A loop lysine is the most distinctive residue of this site on 8-oxo-dGTP diphosphatase from Phycisphaerae: the starting antibody Fv meets it with a salt bridge, aromatic packing and backbone hydrogen bonds. All interfaces here are model-generated, and the effects on binding are predicted from them, not measured.

Target: MFCEYASHQQKNQLALSAMTKSVACAIIQNDVGQILIGQRQEEGSLPGYWEFPGGGVEPGELPRQAVIREVEEELGVRGVLKAEAEIITIDPRFKLHFFEVTISETPEALYHQELRWVWPKELHDFKMPPGDEPVLQRLAQEALPD

Starting Fv: VH: QVQLQESGPGLVKPSETLSLTCTVSGFSVGSEWWHWVRQAPGKGLEWLGVIMPKGKTRYNTPFTSRLTISVDTSKNQFSLKLSSVTAADTAVYYCARMDTTNLDHWGQGTLVTVSS VL: EIVLTQSPDFQSVTPKEKVTITCRASQSLFIFLHWYQQKPDQSPKLLIKHASTLESGIPSRFSGSGSGTDFTLTINSLEAEDAATYYCQQAFYLPATFGQGTKLEIK

Numbering is sequential along each chain, and antibody residues are marked heavy or light. The lysine, target K127, is held by heavy E32, W33, M98 and D99, while heavy R58 pairs with target E42. The light chain covers target G44 to P47 and a hydrophobic surface that includes target F2, Y5, F94 and P130. Each design is compared with the baseline, the best design so far.

Heavy R58L, in CDR-H2, lowers predicted affinity. The arginine forms a salt bridge with target E42 and hydrogen-bonds to its backbone. A leucine side chain can do neither, which probably explains the loss, although its own placement is uncertain.

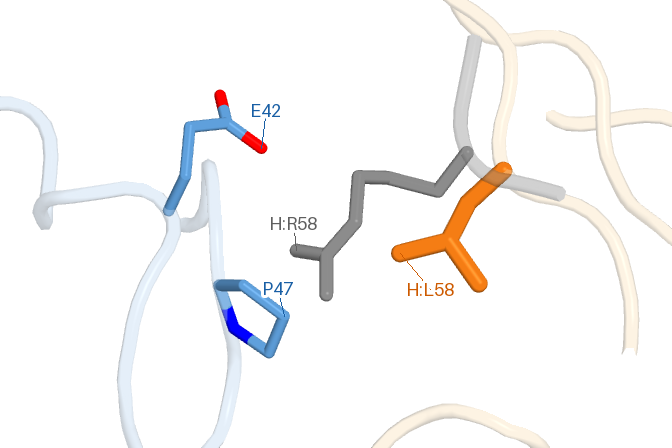
Heavy R58L near target E42 and P47, with the old side chain gray, the new one orange and target residues blue. In every panel, a dashed line is a polar contact in that particular model; a bond that most other predictions lack is treated as absent in the text.

With light F30L, in CDR-L1, the modelled interface improves, and this design becomes the baseline. Phenylalanine lies against target F2, Y5, I90 and F94, whereas leucine keeps only F94. Elsewhere, heavy K56 gains contact with target E42, and light S67 with target D91. The smaller side chain may let the Fv settle more comfortably, though the local contacts alone do not explain the gain.

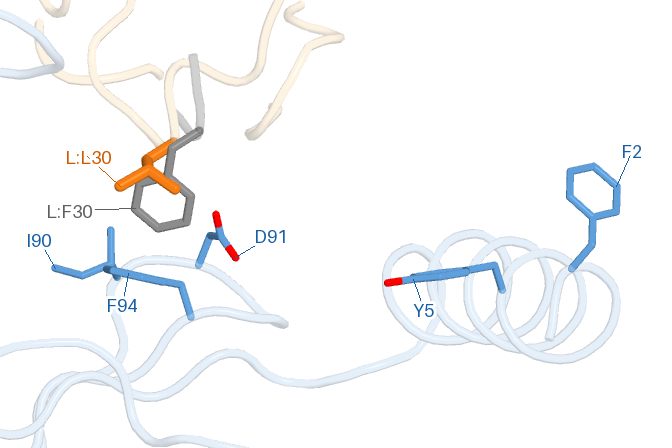
Light F30L with target F2, Y5, I90, D91 and F94.

Heavy R58Y is predicted to be strongly deleterious. The model cannot place the tyrosine reliably where arginine engages target E42. Tyrosine can donate a hydrogen bond but has no positive charge, so this result, like the leucine one, suggests that the ion pair matters.

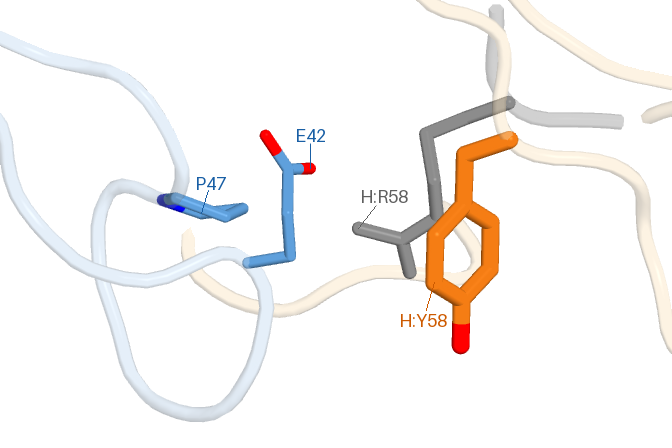
Heavy R58Y beside target E42 and P47.

Heavy M52R, in CDR-H2, outperforms the baseline in silico and is carried forward. Methionine has no stable partner, while arginine joins heavy R58 in a salt bridge to target E42, the likely source of the gain. Light L30 shifts from target F94 to F2 and Y5, and light F32 picks up target F2. The recently gained contacts of heavy K56 and light S67 disappear.

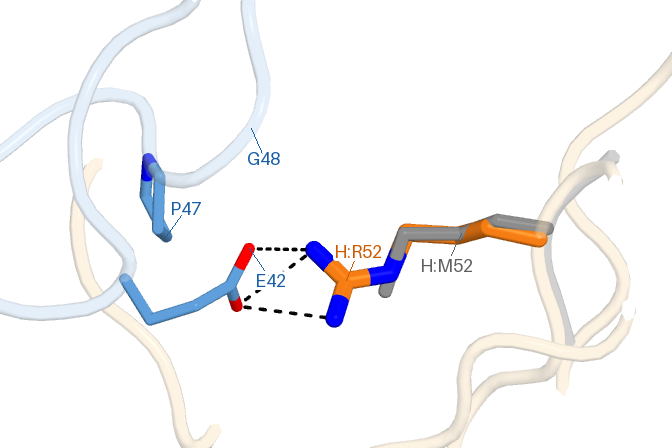
Heavy M52R with target E42, P47 and G48.

Light F92Y, in CDR-L3, is predicted to be neutral and is not kept. Either ring rests on target S45 and L46, and the backbone hydrogen bond with L46 persists. Contact with target Y5 is lost at no evident cost, and the added hydroxyl appears to find no partner.

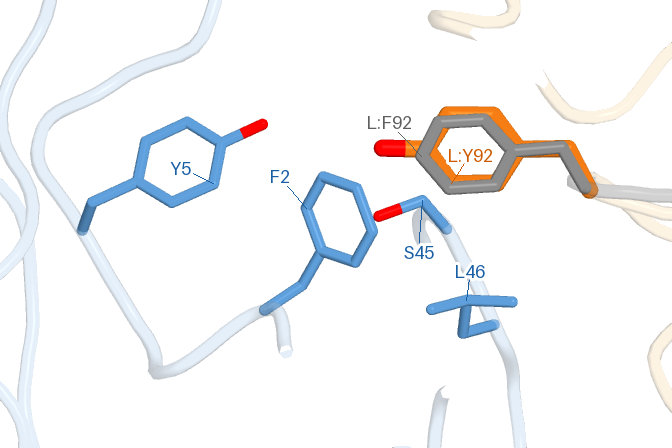
Light F92Y among target F2, Y5, S45 and L46.

The modelled interface deteriorates sharply with heavy T101Y, in CDR-H3. The threonine hydrogen-bonds through its backbone to target Y49, but the tyrosine has no dependable placement. Since that bond needs no particular side chain, a plausible cause is that the large ring disturbs the fit of the loop.

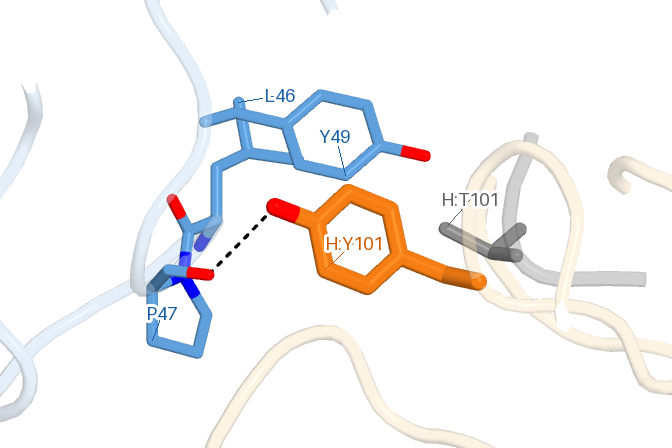
Heavy T101Y near target L46, P47 and Y49.

Heavy M98Q, also in CDR-H3, leaves predicted affinity about the same, so the baseline stands. Glutamine keeps the backbone hydrogen bond to target K127 and adds a hydrogen bond to target Y49. Heavy R52 reaches the backbone of target P47, light L30 regains target F94, and the backbone bond to Y49 passes from heavy T101 to heavy T100. The new bonds may only repay the cost of taking a polar group out of water.

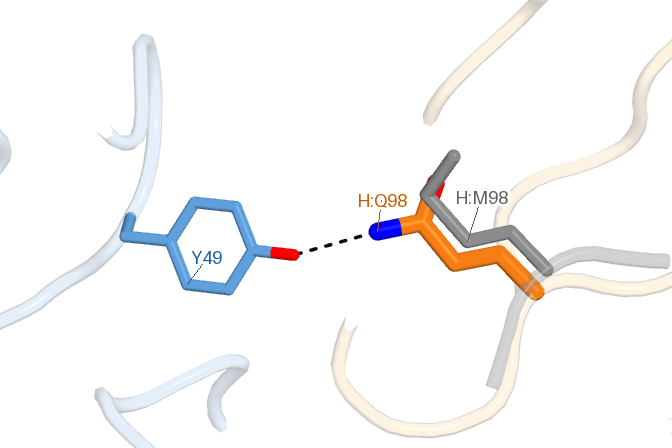
Heavy M98Q beside target Y49.

Heavy T101L together with light F32T underperforms in silico. The leucine retains the backbone bond to target Y49 and adds packing against target L46 and Y49. In CDR-L1, threonine trades the ring's contacts with target F2 and P130 for target M1, while light F92 picks up F2. Lost aromatic packing could be responsible, but neither substitution is tested alone.

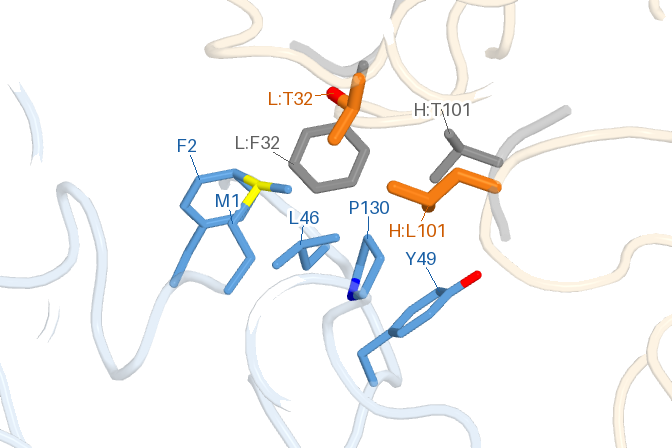
Heavy T101L and light F32T with target M1, F2, L46, Y49 and P130.

Predicted affinity is much lower when heavy W33Y is paired with light L94Y. The CDR-H1 tryptophan spans target G48, Y49 and K127, and the smaller tyrosine reaches only K127. Light position 94, in CDR-L3, stays against target P47, while light F32 loses target F2. The reduced coverage at heavy 33 is a likely cause, though extra bulk at light 94 may contribute.

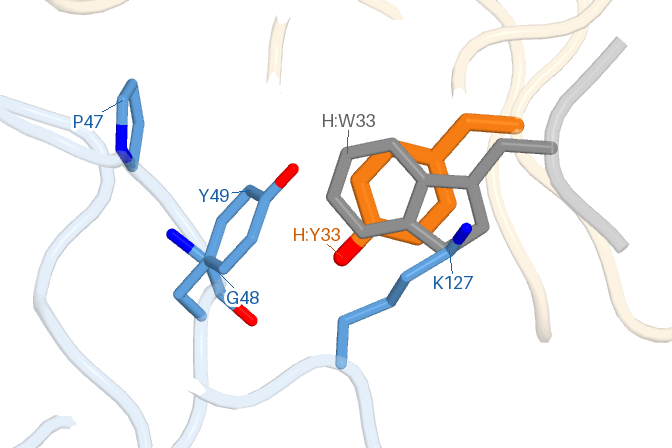
Heavy W33Y with target P47, G48, Y49 and K127.

Combining heavy R52Y with light L94I is predicted to be highly deleterious. In the baseline, these positions supply a salt bridge to target E42 and packing against target P47, respectively. Neither new residue can be positioned with confidence. Losing the charge would fit the result, but the branched isoleucine may share the blame.

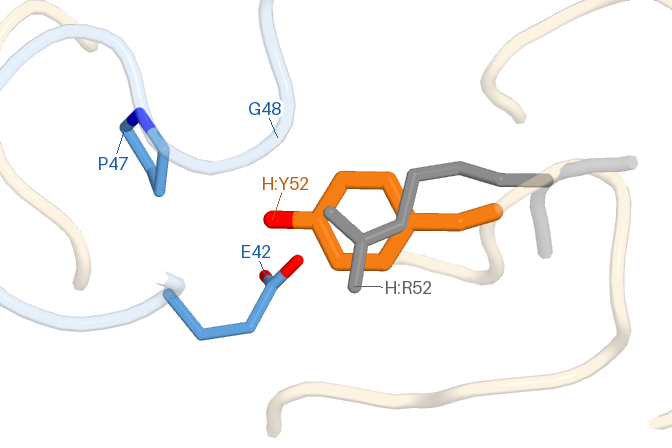
Heavy R52Y near target E42, P47 and G48.

A design carrying heavy R52M and heavy D99I underperforms by a wide margin in silico. Methionine only grazes target E42, and a renewed contact from heavy K56 does not appear to replace the salt bridge. In CDR-H3, the backbone hydrogen bond from heavy D99 to target K127 gives way to a faint contact. Two polar anchors are lost together, so their shares cannot be separated.

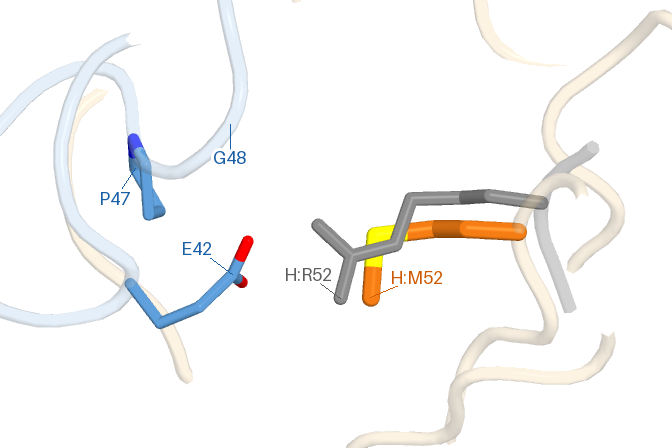
Heavy R52M beside target E42, P47 and G48.

Heavy M98E raises predicted affinity and enters the baseline. Like glutamine, glutamate keeps methionine's backbone bond to target K127 and adds a hydrogen bond to target Y49, and heavy R52 again reaches the backbone of target P47. Heavy T100 now leans on Y49, while light L30 leaves target F2. Because the similarly shaped glutamine is neutral in effect, the negative charge probably makes the difference, perhaps through a stronger hydrogen bond or attraction to K127.

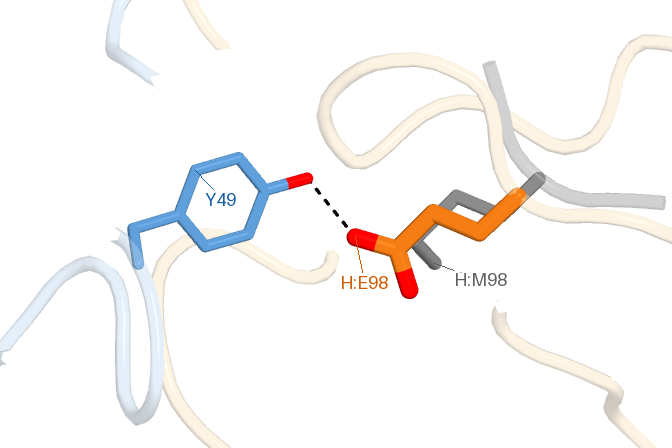
Heavy M98E beside target Y49.

Heavy K54D with light L30V is predicted to be beneficial, and both substitutions are kept. The CDR-H2 lysine sits near target R116, and aspartate removes that like-charge pairing without making a lasting contact. Light L30 has no stable contact in this baseline, whereas valine nestles against target Y5 and F94. Relieved repulsion, better packing or both could account for the gain.

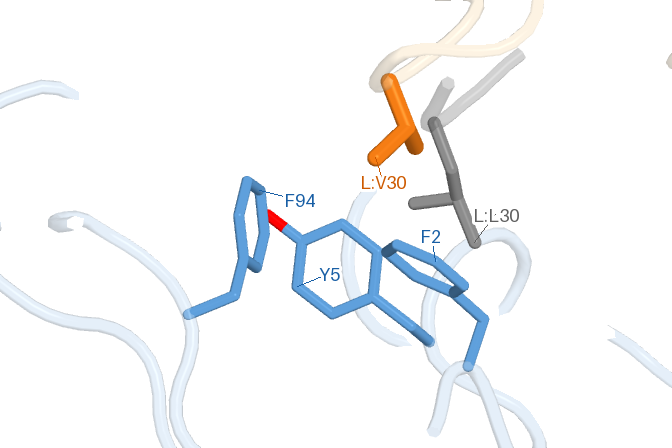
Light L30V with target F2, Y5 and F94.

With heavy W33Q and heavy R58K, the modelled interface deteriorates greatly. Glutamine merely brushes target Y49 and K127, which the tryptophan covers. Lysine keeps the positive charge but loses the hold on target E42, suggesting that arginine's reach and forked end matter too. Packing also lapses between heavy T101 and target Y49, light F32 and target L46, and light F92 and target A6. Either substitution could drive this wider loosening.

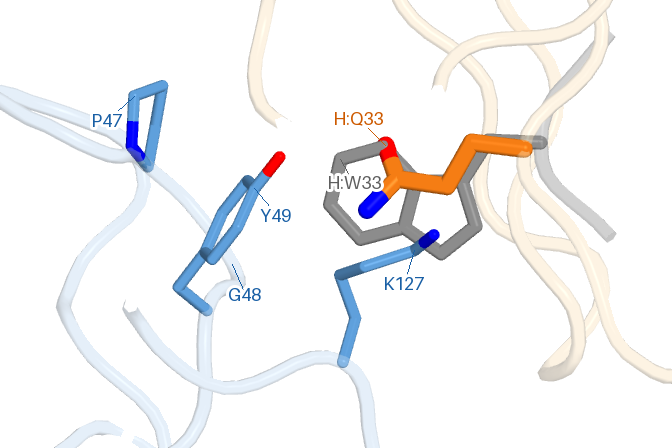
Heavy W33Q with target P47, G48, Y49 and K127.

Heavy R52H gives lower predicted affinity. Arginine's salt bridge to target E42 and its hydrogen bond to the backbone of target P47 both fade to marginal contacts. Histidine is shorter and mostly uncharged at neutral pH, so this single substitution supports a need for length and charge here.

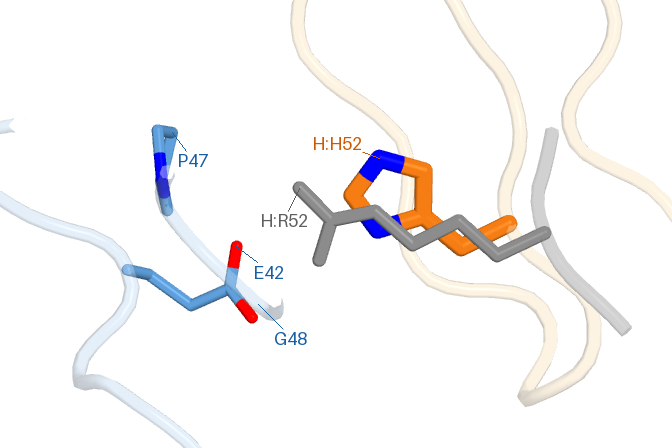
Heavy R52H near target E42, P47 and G48.

The best design overall carries heavy M52R, K54D and M98E with light F30V, reached by way of leucine. It far outperforms the starting Fv in silico, and its interface is modelled with confidence.

Final Fv: VH: QVQLQESGPGLVKPSETLSLTCTVSGFSVGSEWWHWVRQAPGKGLEWLGVIRPDGKTRYNTPFTSRLTISVDTSKNQFSLKLSSVTAADTAVYYCAREDTTNLDHWGQGTLVTVSS VL: EIVLTQSPDFQSVTPKEKVTITCRASQSLVIFLHWYQQKPDQSPKLLIKHASTLESGIPSRFSGSGSGTDFTLTINSLEAEDAATYYCQQAFYLPATFGQGTKLEIK

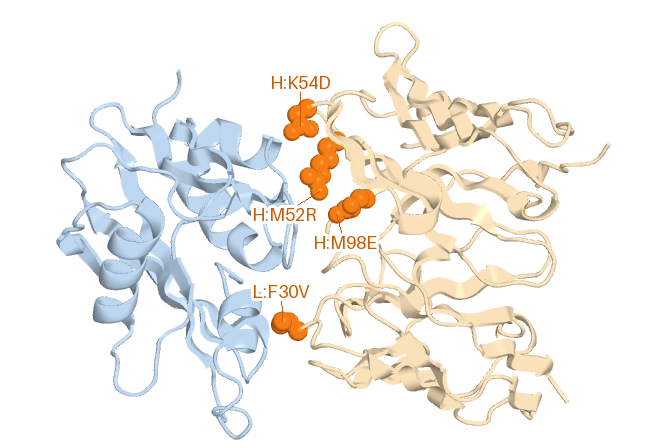
The final complex, with the target pale blue, the binder pale orange and the side chains that differ from the start as orange spheres.

For this target, the predictions favor arginines at heavy 52 and 58, both directed at target E42. Around target Y49 and K127, they favor glutamate at heavy 98 and a compact threonine at heavy 101, with heavy E32 retaining its untested salt bridge. The broad ring of heavy W33, the aspartate at heavy 99 and the aromatic light F32 also look worth keeping, although that evidence comes only from paired substitutions. Light 30 does better with a modest aliphatic side chain than with phenylalanine, and light 92 accepts phenylalanine or tyrosine over target S45 and L46.

The predictions argue against replacing either arginine, shrinking heavy W33 or putting tyrosine at heavy 101, and more tentatively against a positive charge at heavy 54, near target R116. Extra contacts alone do not reliably raise predicted affinity here, and matching charge and size to each position is the better guide.